Scientist: This site on the small subunit of nitrite reductase (NADH) mixes exposed hydrophobic side chains with positive charges and polar groups. A binder has to cover the greasy parts without leaving the polar ones short of partners.

The target sequence is: MSFEKICHINDIIPGTGVCALVNGEQVAVFRPTEAEAVLAISNTDPYFQSNVLSRGLICEHQGELWVASPLKKQRFNLSTGLCMEDAQFSVKAYRAQVVNGDVEIAA

The starting minibinder, 68 residues long, is: MSEIEKELLAFIEEVRDDDPKIAKKIRKFWDEELKPMKDQEEKDEEIRTFIEFFGWDRSGGARRIRYV

Modelled complex:
Amino acid sequence: MSFEKICHINDIIPGTGVCALVNGEQVAVFRPTEAEAVLAISNTDPYFQSNVLSRGLICEHQGELWVASPLKKQRFNLSTGLCMEDAQFSVKAYRAQVVNGDVEIAA
Amino acid sequence: MSEIEKELLAFIEEVRDDDPKIAKKIRKFWDEELKPMKDQEEKDEEIRTFIEFFGWDRSGGARRIRYV
């Protein structure tokens, strides 16, 4: 497992996410705030098999960050990939970091 | 039935031609969650959002992907 650079932190508008193809896997990478920090989960909505989670809305619940899928509004934990509404639909979470402005994902 | 609801049903048939398994999931979503919604304006907005984002994915909306 090794980190791959996918973009510069300035390529991600705070409060939003982007998607990247990392080792054949489509990854949604979120920048929740102005800080140079990112969180990453699968980009694939597991209910519809659509690659849309990077376009979802970031929300906070009980001190943790989640993204709501644009399709059914299921919420996925940005640190763990857990689906709040039904754990059977949880997704993969990825290790993500920012090093000297470079956003890197380990798939 | 509203125009956007008709669009969703037609969209399901388009998806069925390519992926019947996914089309069944969209139909179930319609039957169980969208169709029963009481507020027509809310229902139409939900359907429009669904079609937009599902269609966005199929048209290659993830063009910012970088392969390292």
């Amino acid at each position: 497992m090794s980190f791959e650079k996918i973009c510069h932190i300035n390529d991600i508008i705070p409060g939003t996410g982007v998607c990247a193809l990392v080792n054949g896997e489509q990854v949604a990478v979120f920048r929740p705030t102005e800080a140079e920090a990112v969180l990453a989960i699968s980009n694939t909505d597991p209910y519809f098999q659509s690659n849309v989670l990077s376009r979802g809305l970031i929300c906070e619940h009980q001190g943790e960050l989640w993204v709501a899928s644009p399709l059914k509004k299921q919420r996925f934990n940005l640190s763990t990939g857990l689906c709040m509404e039904d754990a059977q639909f949880s997704v993969k979470a990825y290790r993500a970091q920012v090093v000297n402005g470079d956003v890197e994902i380990a798939a | 039935m509203s125009e956007i609801e008709k669009e969703l049903l037609a969209f399901i048939e388009e998806v069925r031609d390519d992926d019947p398994k996914i089309a069944k999931k969209i139909r179930k979503f319609w039957d169980e969650e969208l169709k029963p919604m009481k507020d027509q304006e809310e229902k139409d907005e939900e359907i429009r959002t669904f079609i937009e984002f599902f269609g966005w994915d199929r048209s290659g909306g993830a063009r910012r992907i970088r392969y390292v």

How do they meet?

Colleague: Binder helices 2 and 3 gather around the target loops carrying F48, P70 and L71, with the target's R55, K72 and K73 alongside. Helix 4 and the tail lie against the target strands around C19 and L21. All the structures and binding effects here are computed rather than measured, and may be mistaken. Each step is compared with the best design so far, the reference.

Scientist: With I26W, F53L and R64Y together, does the binder become less sticky toward the target?

Colleague: Yes, it is predicted to be less sticky, so the start remains the reference. There, binder I26 in helix 2 rests on target F48, F53 in helix 3 lies against target R55 and P70, and R64 in helix 4 grazes target C19. The variant cannot be placed reliably, so contacts don't explain the loss, and no single edit can be blamed.

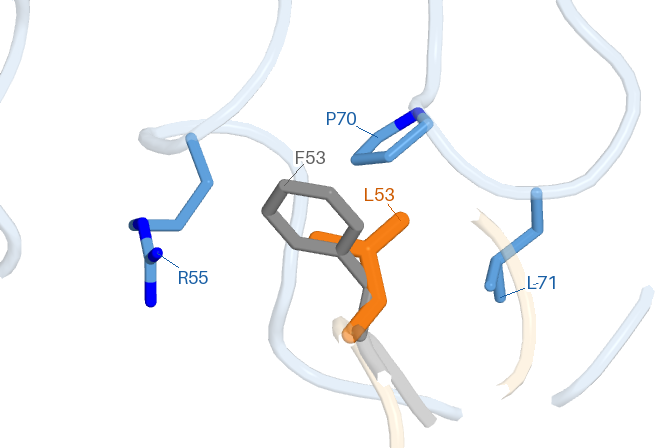
F53L overlaid on the earlier pose, with the old side chain gray, the new one orange, and target R55, P70 and L71 blue. Dashes in these pictures mark polar contacts in a single prediction; the discussion ignores those that don't recur across predictions.

Scientist: Would E46H leave the binder binding any differently from the reference?

Colleague: Yes, far more strongly in the prediction, and it becomes the reference. In helix 3, E46 forms a salt bridge with target K73. Histidine instead leans on K73 and hydrogen-bonds to the backbone of target L71. Elsewhere, binder T49 meets target P70, D57 bonds to target S50 and A62 reaches target N51, while I22 leaves target F48. Histidine may seat the whole helix better than the charge pair does.

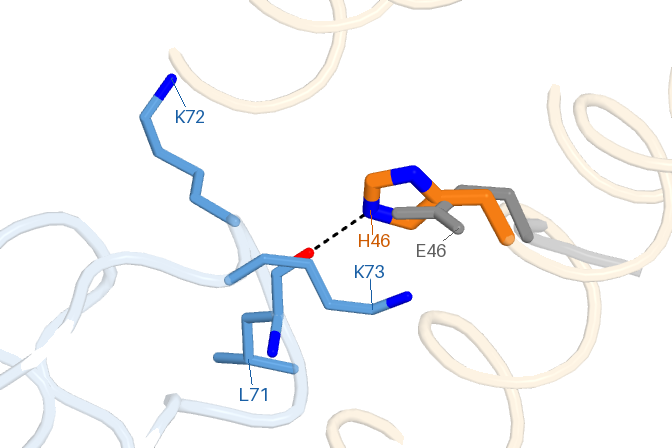
E46H beside target L71, K72 and K73.

Scientist: I'm curious whether F53A leaves the target bound more firmly.

Colleague: Yes, more firmly as modelled, and the edit is carried forward. Alanine keeps the contact with target P70 and exchanges target R55 for V52, while binder K25 stops packing against target Y47. A methyl group probably fits this part of the interface more comfortably than a ring.

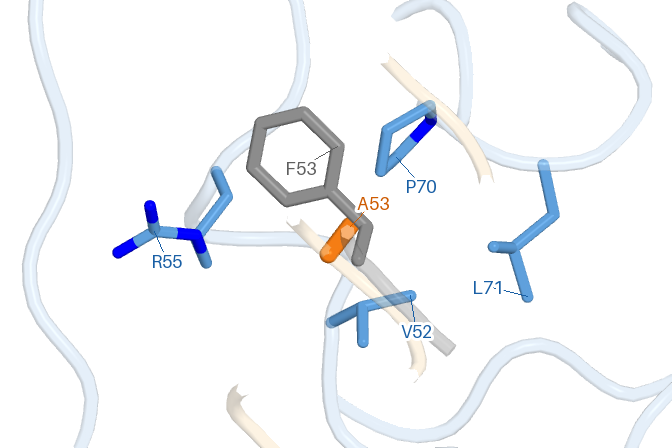
F53A among target V52, R55, P70 and L71.

Scientist: Verdict on W56K?

Colleague: Predicted to be strongly detrimental, so W56 stays. This helix 3 tryptophan lies against target R55, and an indole ring suits arginine's flat, charged group. Lysine still touches R55 but brings a like charge close. Losing the ring plausibly hurts, with repulsion adding to the cost.

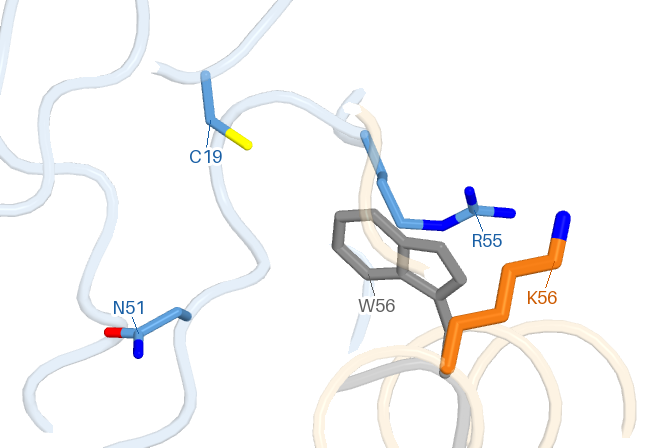
W56K with target C19, N51 and R55.

Scientist: Is D57T likely to be harmful to binding?

Colleague: Yes, it is expected to be very harmful, and the reference holds. From helix 3, D57 nestles against target S50 and N51, hydrogen-bonding to S50 and to the N51 backbone. Threonine makes neither bond and rests on target V52 instead. The carboxylate seems to anchor this polar stretch of loop.

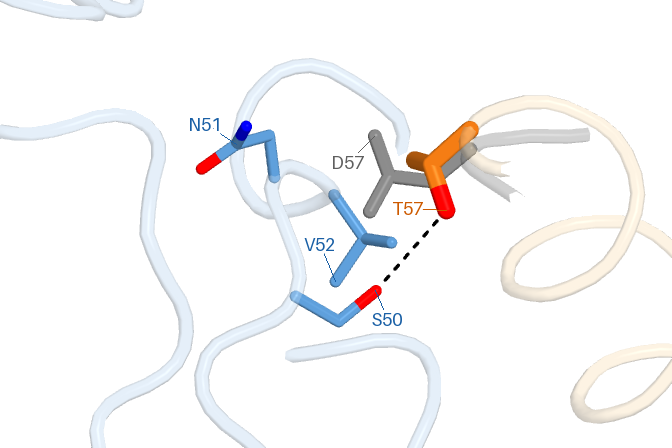
D57T next to target S50, N51 and V52.

Scientist: Is T49L bad news for binding?

Colleague: Yes, predicted binding suffers, so T49 is kept. Threonine in helix 3 sits against target P70, whereas leucine only brushes it. The larger, greasier side chain apparently has a less suitable shape for that spot.

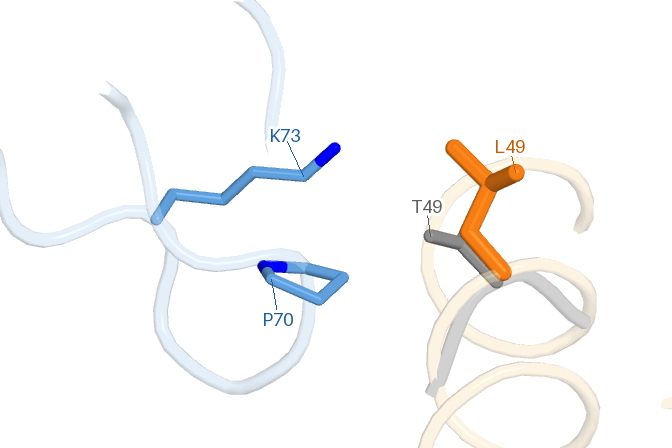
T49L near target P70 and K73.

Scientist: With R63E, I65E and Y67L, does the binder become less sticky?

Colleague: No, it is computed to be stickier, and all three enter the reference. In helix 4, E63 hydrogen-bonds to target Q26, which arginine only skims. I65 rests on target C19, whereas E65 just grazes C19 and R55. In the tail, position 67 moves from target L21 to C7 and V18 and gains a backbone-to-backbone hydrogen bond with C19, while binder R66 takes up L21. The rearranged tail may explain the gain, but this step isolates no edit.

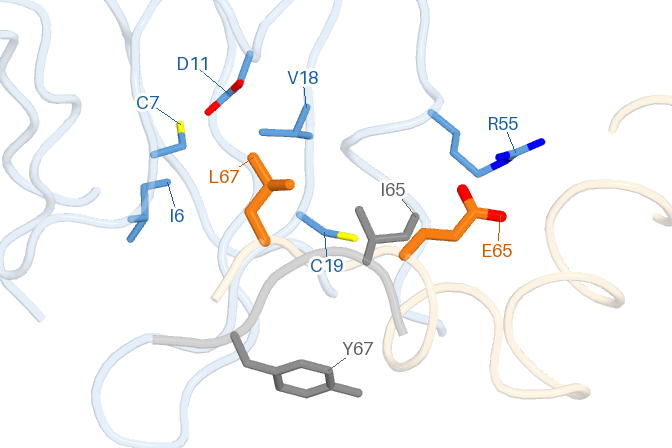
Y67L and I65E, with the old binder overlaid on the new pose, near target C7, V18, C19 and R55.

Scientist: Would V68L make the binder bind any differently?

Colleague: No, essentially no differently by prediction, so V68 remains. The terminal valine makes only glancing contact with target K5 and I6, and leucine finds no lasting partner. Binder L67 loses its contact with target V18 and its bond to the C19 backbone, but binder E65 picks up similar ones, which may compensate.

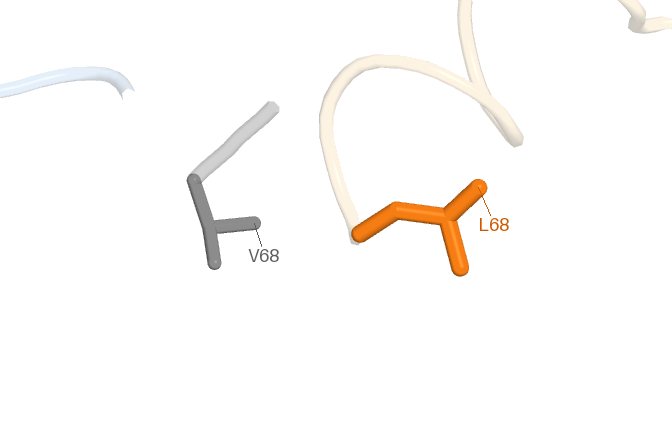
V68L, with the old binder overlaid on the new pose and no target residue close enough to draw.

Scientist: Does F29S leave the target held more firmly than the reference does?

Colleague: No, less firmly in the model, and F29 stays. From helix 2, its ring spans target F48, L71 and K72. Serine scarcely reaches F48 and K72, probably leaving that hydrophobic patch poorly covered.

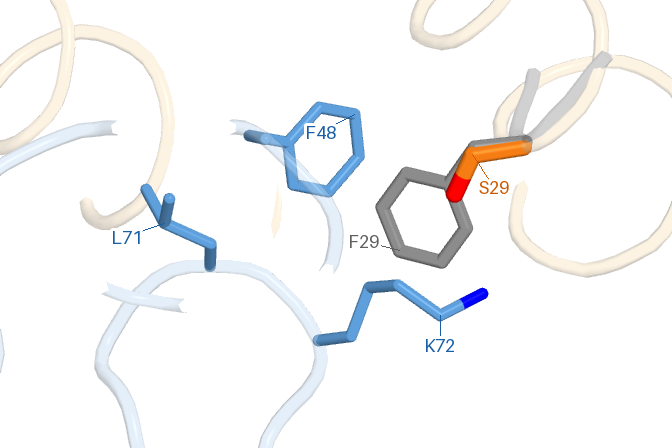
F29S facing target F48, L71 and K72.

Scientist: Verdict on A62L?

Colleague: Strongly detrimental in the prediction, so the reference is unchanged. A62 in helix 4 lightly touches target C19, Q26, N43 and N51. Leucine holds none of these contacts, and binder R66 loses target C19. My inference is that there is little room here, so extra bulk displaces the segment.

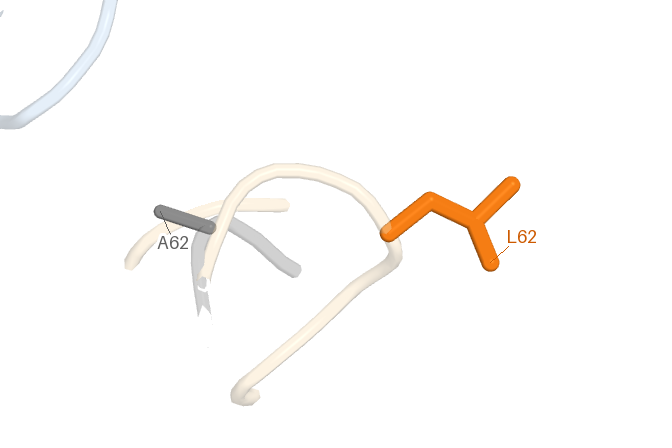
A62L, with the old binder overlaid on the new pose and no target residue within drawing distance.

Scientist: Is W56H likely to harm binding?

Colleague: Yes, the expected harm is large, and W56 is retained. Histidine still lies against target R55, but binder L67 loses target C7, V18 and its backbone bond with C19. A smaller ring seems a poor substitute for indole, though the contacts don't show why the tail responds.

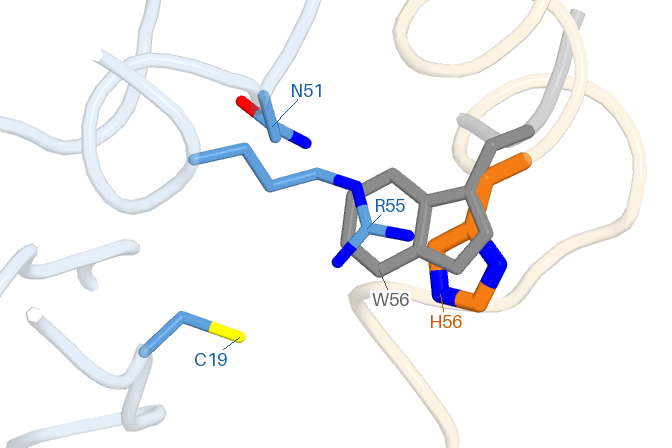
W56H with target C19, N51 and R55.

Scientist: Frankly, is A53K bad news?

Colleague: Yes, predicted binding suffers badly, so A53 stays. Alanine tucks against target V52 and P70, while the lysine variant has no dependable placement to inspect. A long, positive side chain in a tight space near target R55 is a plausible cause.

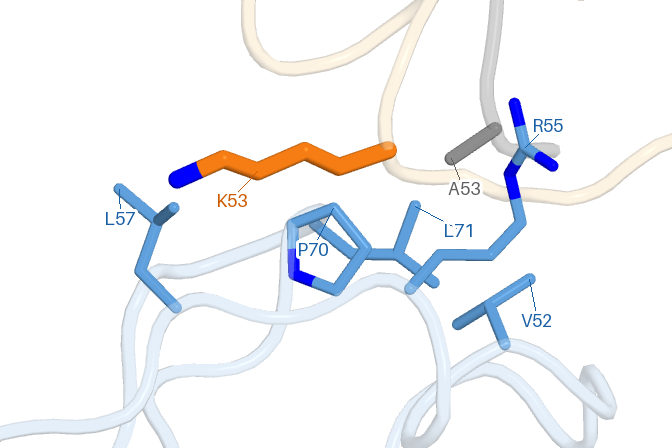
A53K overlaid on the earlier pose, among target V52, R55, P70 and L71.

Scientist: With L67Y, does the binder lose stickiness?

Colleague: No, it is predicted to be stickier, and this becomes the reference. Tyrosine, the starting residue here, keeps leucine's contacts with target C7 and V18 and adds I6 and D11. Its backbone now pairs with target L21 as well as C19. The broad ring may help settle the tail along the strand.

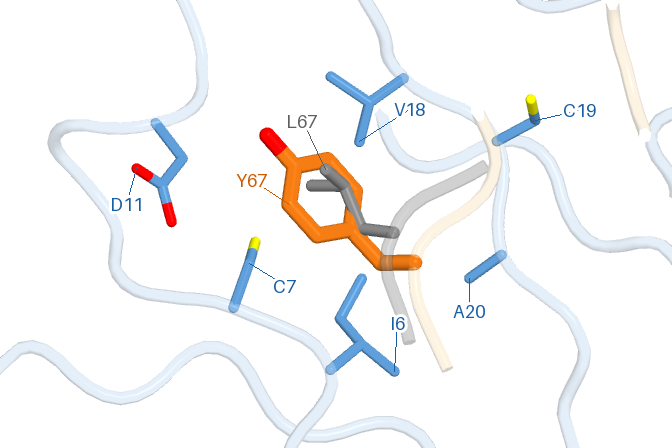
L67Y against target I6, C7, D11, V18 and C19.

Scientist: Would F54M change how the binder binds?

Colleague: No, computed binding is about the same, and the reference keeps F54. At this helix 3 position, both side chains cover target F48 and L71. Methionine gives up target S50, and binder D57 loses its hydrogen bond to that serine. Hydrophobic coverage appears to matter more here than aromaticity.

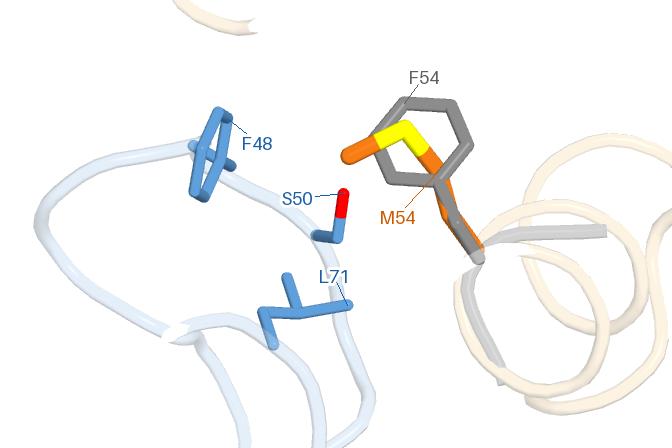
F54M beside target F48, S50 and L71.

Scientist: I wonder whether H46D, A53S and A62Q together leave the target bound more firmly.

Colleague: No, far less firmly as modelled, so none is adopted. D46 forms a salt bridge with target K73 but lacks histidine's bond to the L71 backbone. S53 keeps target P70 and loses V52, and Q62 has no stable contact. Binder R66 also trades its packing along the target strand for a backbone bond with C19. The result fits the earlier preferences at 46 and 62, but the blame cannot be divided.

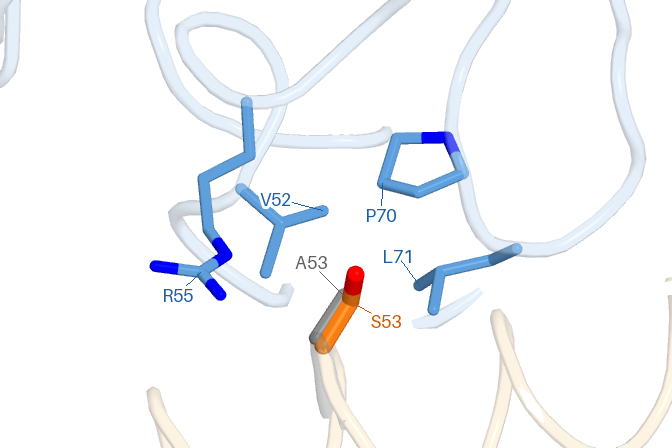
A53S among target V52, R55, P70 and L71.

Scientist: Verdict on W56E?

Colleague: Predicted to be highly detrimental, so tryptophan stays. Glutamate keeps the contact with target R55 and adds a salt bridge, while binder R66 again swaps strand packing for backbone bonds. Since lysine, histidine and glutamate all fare much worse, the broad indole surface probably matters more than charge matching.

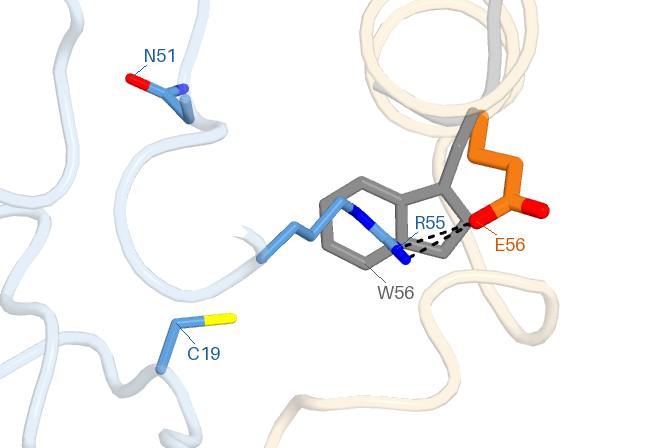
W56E with target C19, N51 and R55.

Scientist: Is Y67F likely to be harmful?

Colleague: No, it is expected to be neutral, and Y67 remains. Phenylalanine touches the same target residues, I6, C7, D11 and V18, and preserves the backbone bonds with C19 and L21. The hydroxyl therefore looks dispensable.

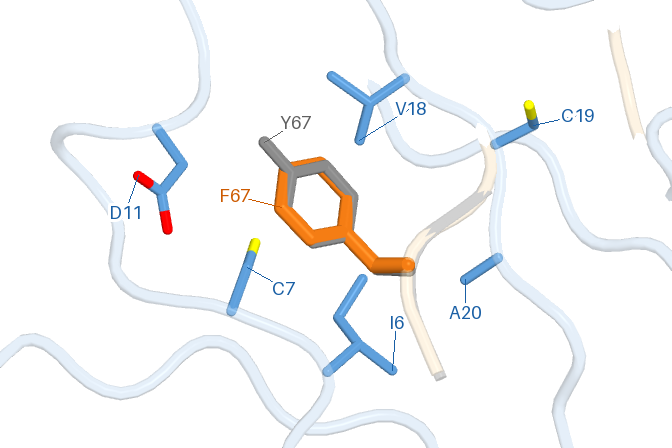
Y67F against target I6, C7, D11, V18 and C19.

Scientist: Is F29Y bad news for binding?

Colleague: No, the prediction is neutral news, so F29 is kept. Tyrosine covers target F48, L71 and K72 as before and adds a hydrogen bond to the L71 backbone, while binder H46 loses its own bond there. Binder T49 and F50 gain bonds to the target P70 backbone, but T49 and D57 lose some packing. These changes may cancel.

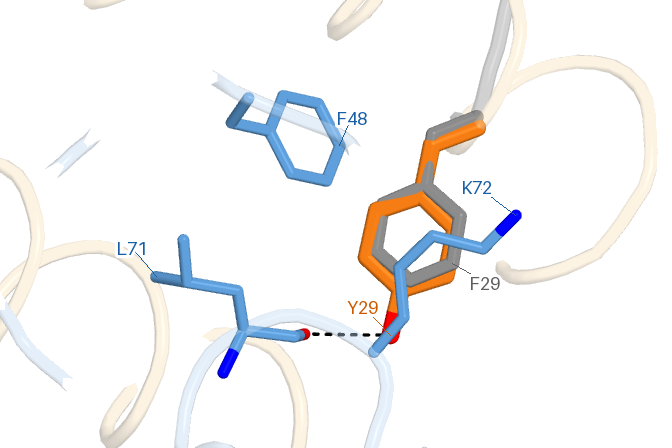
F29Y facing target F48, L71 and K72.

Scientist: Which design comes out best overall?

Colleague: The current reference, carrying E46H, F53A, R63E and I65E, with tyrosine again at 67. Its predicted binding is far better than the start's, and its interface is modelled with confidence.

Its sequence is: MSEIEKELLAFIEEVRDDDPKIAKKIRKFWDEELKPMKDQEEKDEHIRTFIEAFGWDRSGGAERERYV

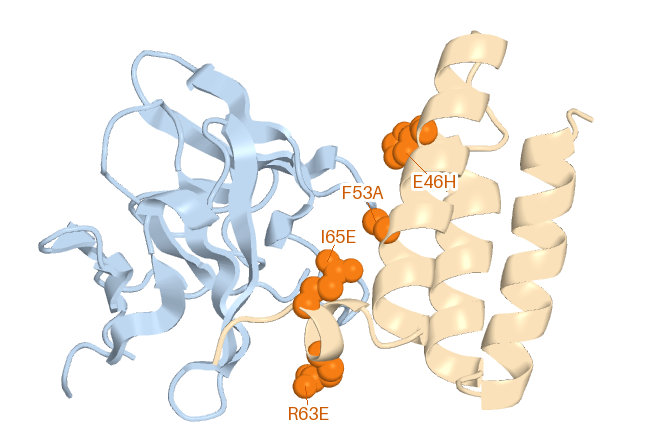
The whole final complex, with the target pale blue, the binder pale orange and the side chains that differ from the start as orange spheres.

Scientist: So what does this target want from a binder?

Colleague: The predictions favor hydrophobic cover over target F48 and L71. That means an aromatic ring at binder position 29 and phenylalanine or methionine at 54, alongside I26 and F50. Along helix 3, they favor histidine at 46 by the target L71 backbone, threonine at 49 on target P70, tryptophan at 56 against target R55, and aspartate at 57 for target S50 and N51. Alanine does best among the residues tried at 53 and 62. In the tail, they favor tyrosine or phenylalanine at 67, with its backbone paired to target C19 and L21.

They argue against bulk at 53 or 62, leucine at 49, serine at 29 and threonine at 57, and against giving up H46 or W56 for a salt bridge.